Q: The target is a lipoprotein from Rhizobiaceae.

Target sequence: MLKLRSGAVSALVGCLALAACSSWSLTEPPAPPAYDVRSATVVADQAVPPVPPTLLSAINDHVNAAIAVTTRDTPLPKVALTIRVTDLRKGRSFNHDRNSAKINVDAASVDNGAVLAIASFDIVNYTQDPTAANDLMAEDVAARIRSIFVLKAPPLVN

Starting minibinder: MTELERIRNRLYAIIRAITRALADGAFGNSPAGFRLQDRVTALIDEVDEEEQRQRRERRRRQQ

All structures and outcomes here are computed predictions, assessed at the interface, rather than measurements. In the first trial, what does the binder substitution D45E do?

A: It ranks about the same as the start, which remains the baseline. D45, in the binder's second helix, forms salt bridges with target R92 and R98. The longer glutamate keeps only the bridge to R98, while binder E51 and R55 gain contact with target F94.

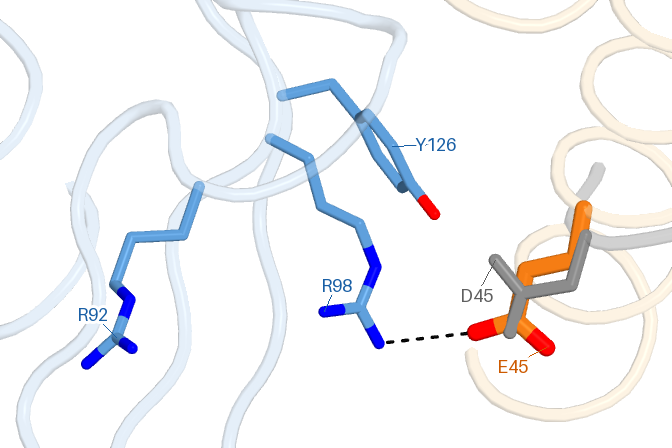
D45E with target R92, R98 and Y126, showing the old side chain in gray, the new one in orange and target residues in blue. In every panel, a dashed line is a polar contact in that particular model; the text counts only contacts that most of the models share.

Q: What about D38L, in the same helix?

A: It ranks far worse. Binder D38 forms a salt bridge with target R144, and with leucine there the model cannot place the binder reliably. The likely cost is leaving that arginine without its charged partner.

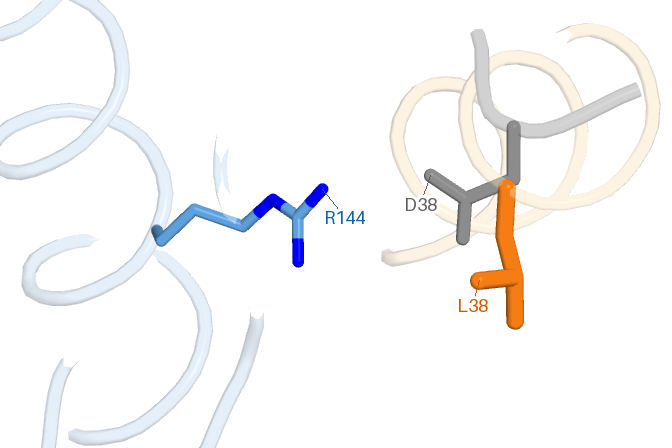
D38L with target R144.

Q: How does I15Y fare in the first helix?

A: It is level with the baseline and is not kept. Isoleucine rests against target Y126. Tyrosine preserves that contact, touches target V124 and hydrogen bonds to its backbone, but these additions bring no clear advantage.

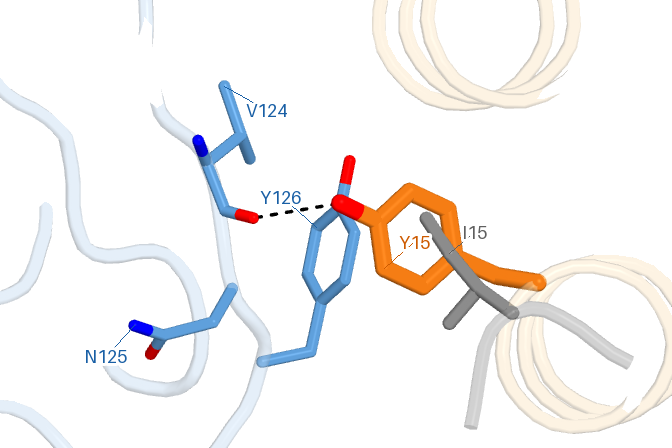
I15Y with target V124, N125 and Y126.

Q: And D45R?

A: It is expected to hurt. No reliable bound arrangement emerges, but the substitution puts a positive charge where aspartate pairs with target R92 and R98. Since glutamate is tolerated, charge probably matters more than length here.

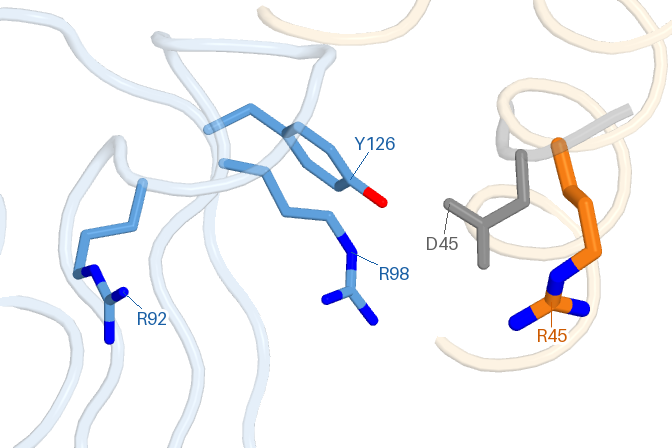
D45R with target R92, R98 and Y126.

Q: What happens with E51V, further along the second helix?

A: It ranks far higher and becomes the baseline. Neither glutamate nor valine has a consistent target contact in this comparison. Elsewhere, binder T19 gains packing against target L136 and D140, and binder R20 forms a salt bridge with target E139. Binder Y12 loses its hydrogen bond to target D97, and binder N29 loses contact with target V150. The effect may be indirect, as the contacts do not readily explain its size.

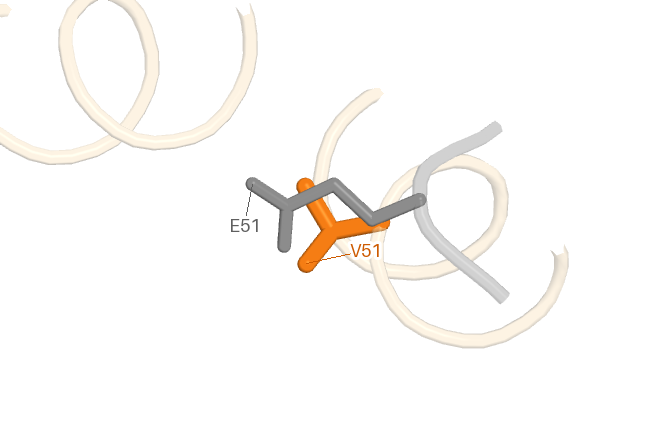
E51V, with no target residue near enough to draw.

Q: With V51 in place, what does D38E do?

A: It is inferior by the score. Glutamate keeps the negative charge but fails to hold the salt bridge to target R144. Together with the leucine result, this suggests that the site needs both the charge and the shorter reach of aspartate.

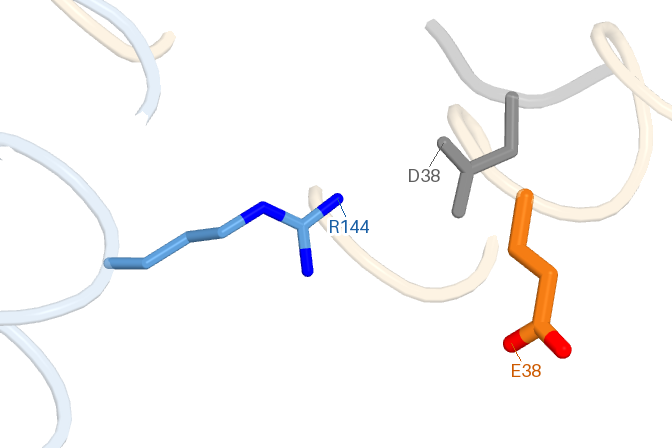
D38E with target R144.

Q: How about I15H?

A: It ranks better, making I15H/E51V the baseline. Histidine lies against target Y126, as isoleucine does. Binder R16 gains contact with target L136, and binder D24 no longer sits near the like charge of target E139, although binder A32 and T41 lose packing against target W24 and Y126, respectively. A compact polar ring may suit this spot better than isoleucine or the larger tyrosine, but its own contacts do not show why.

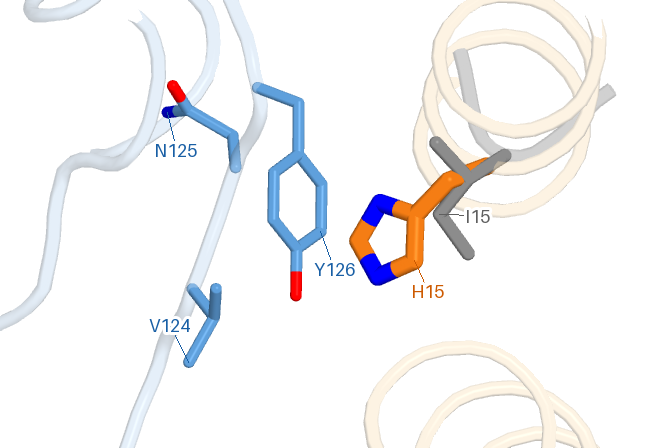
I15H with target V124, N125 and Y126.

Q: What does S30F do in the loop between the binder's helices?

A: The ranking hardly moves, so serine stays. It only grazes target L26, E28 and S147, and phenylalanine finds no lasting partner. Neighboring binder N29 loses hydrogen bonds to target S147 and L151 without an evident penalty.

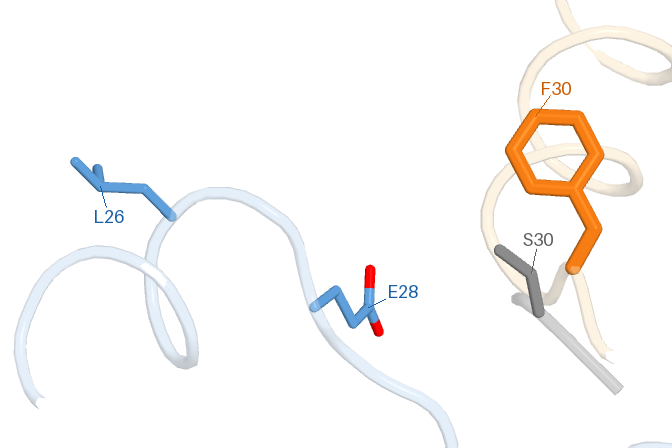
S30F with target L26 and E28.

Q: And L36I, in the second helix?

A: It ranks about equally and is not carried forward. Leucine touches target L26, whereas isoleucine, which branches closer to the backbone, makes no regular contact. Binder N29 trades packing against target S147 for a hydrogen bond to the backbone of target R146.

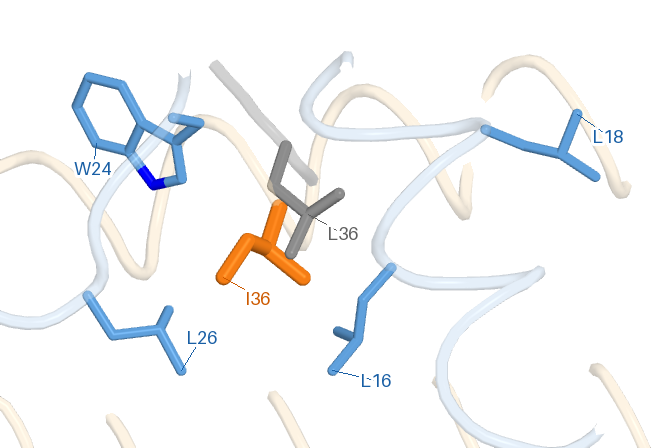
L36I with target L16, L18, W24 and L26.

Q: What comes of Y12H, in the first helix?

A: It is expected to make little difference, and tyrosine stays. Histidine retains the packing against target D97 and Y126 but drops the hydrogen bond to target N95. A new salt bridge from binder R8 to target D97 may compensate.

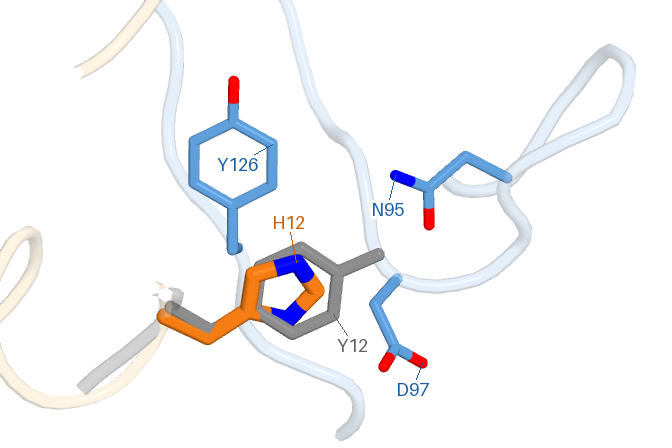
Y12H with target N95, D97 and Y126.

Q: How does R8L compare, a helical turn earlier?

A: It is superior by the score, so the baseline becomes R8L/I15H/E51V. Arginine has no stable target partner in the previous baseline, while leucine settles against target F94, a plausible match of hydrophobic side chain and aromatic ring. Binder E5 also reaches F94, binder N9 hydrogen bonds to target N95, and binder Y12 to the backbone of target S93. These gains appear to outweigh the contacts lost between binder Y12 and target D97, and between binder R16 and target Y126 and L136.

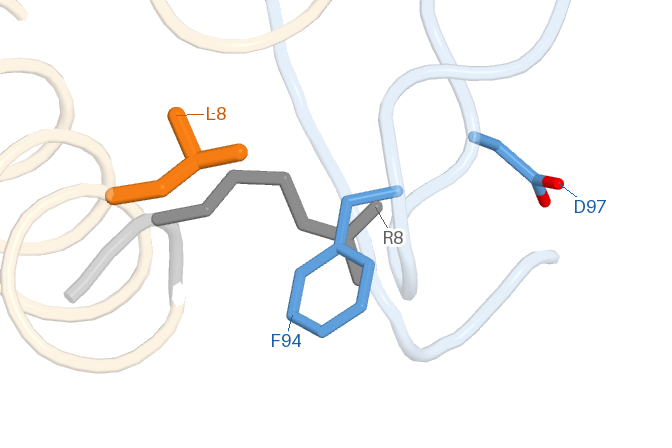
R8L with target F94 and D97.

Q: What about A32F, early in the second helix?

A: It ranks much the same, leaving the baseline unchanged. Alanine sits against target L26, but the bulkier phenylalanine has no persistent contact. Binder S30 also loses its hydrogen bond to the backbone of target E28.

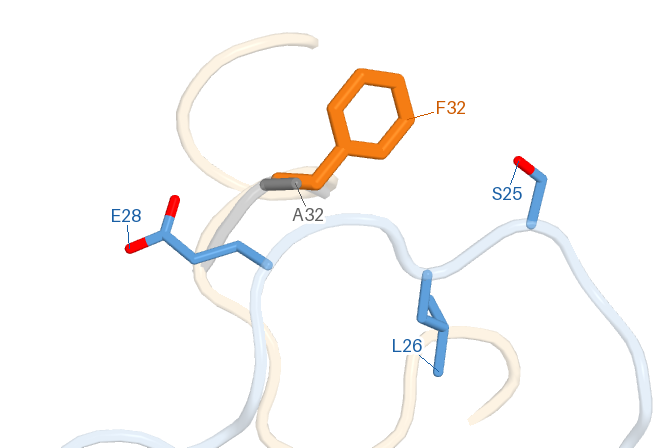
A32F with target S25, L26 and E28.

Q: And R55H, toward the other end of that helix?

A: It is roughly tied with the baseline and is not kept. Both side chains lean on target F94, so this contact does not seem to require arginine.

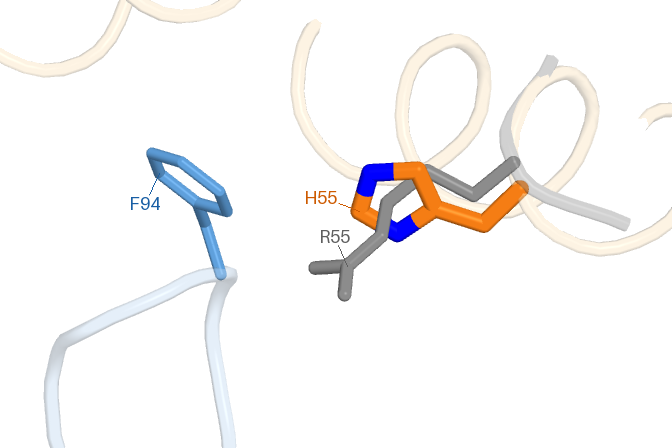
R55H with target F94.

Q: What does I44F do in the middle of that helix?

A: It is far less likely to bind, by the model. Phenylalanine keeps isoleucine's contact with target Y126 and adds target H96, but binder Y12 loses its packing and hydrogen bonds with target S93 and engages target Q128 instead. The larger ring probably crowds this area and displaces Y12.

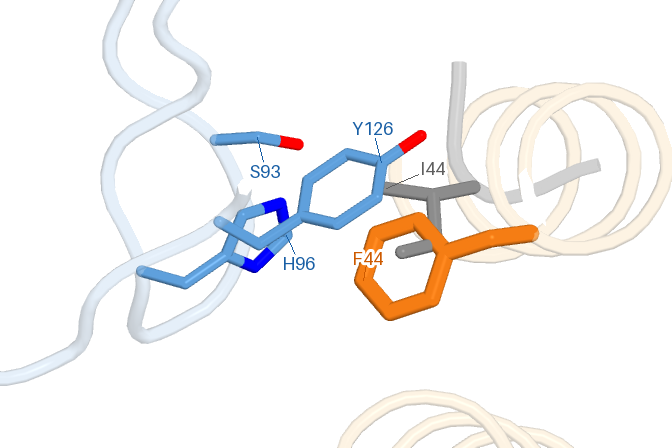
I44F with target S93, H96 and Y126.

Q: How does D24W fare, at the end of the first helix?

A: Its rank is essentially unchanged, so aspartate stays. Either residue touches target L156. Gains elsewhere, including binder T19 against target D140 and binder P31 against target E28, give the large aromatic no clear edge.

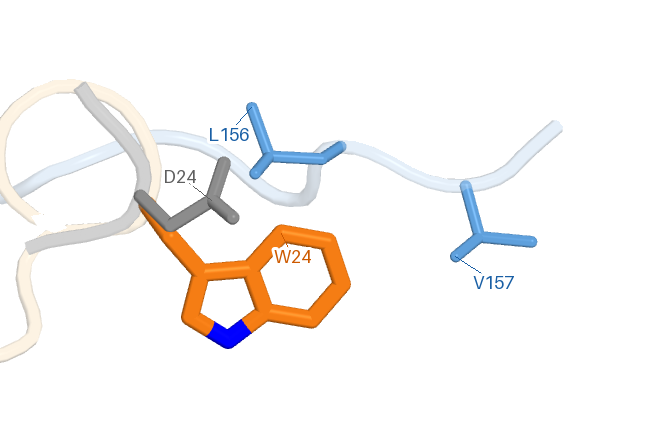
D24W with target L156 and V157.

Q: What happens with F34D, in the second helix?

A: It comes out about even and is not adopted. Phenylalanine lies across target A143, R144 and S147. Aspartate still touches R144, forms a salt bridge with it and hydrogen bonds to S147, so polar interactions may make up for the lost packing.

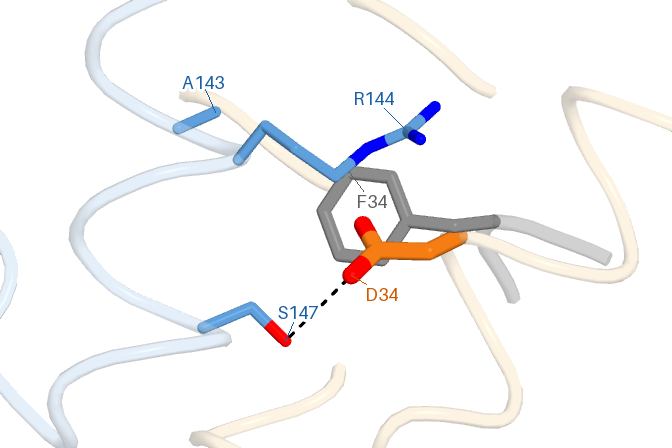
F34D with target A143, R144 and S147.

Q: And A26L, in the loop?

A: It is expected neither to help nor to hurt, and alanine stays. Neither side chain consistently reaches the target, so the added hydrophobic surface apparently goes unused.

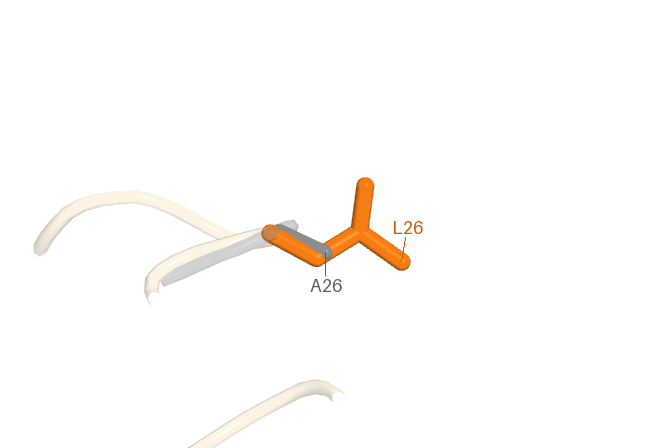
A26L, with no target residue near enough to draw.

Q: Which design is best overall?

A: R8L/I15H/E51V, which ranks far higher than the start and has a confidently predicted interface.

Its sequence: MTELERILNRLYAIHRAITRALADGAFGNSPAGFRLQDRVTALIDEVDEEVQRQRRERRRRQQ

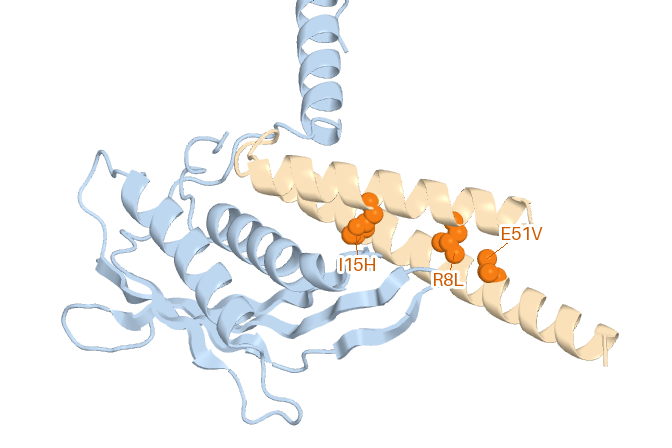
The whole final complex, with the target in pale blue, the binder in pale orange and the R8L/I15H/E51V side chains as orange spheres.

Q: What does this target want from a binder?

A: The predictions favor acidic residues facing the target's arginines: aspartate specifically at binder position 38 for target R144, and either aspartate or glutamate at 45 for target R98. Around target Y126, they favor isoleucine at binder position 44, histidine at 15 and a ring such as tyrosine or histidine at 12. They also favor leucine at 8 and valine at 51. Both touch target F94 in the final model, although valine's benefit appears before that contact does.

The predictions argue against leucine or glutamate at binder position 38, a positive charge at 45 and a bulky aromatic at 44. Binder positions 24, 26, 30, 32, 34, 36 and 55 tolerate the substitutions tried, but extra hydrophobic bulk in and around the loop brings no predicted gain.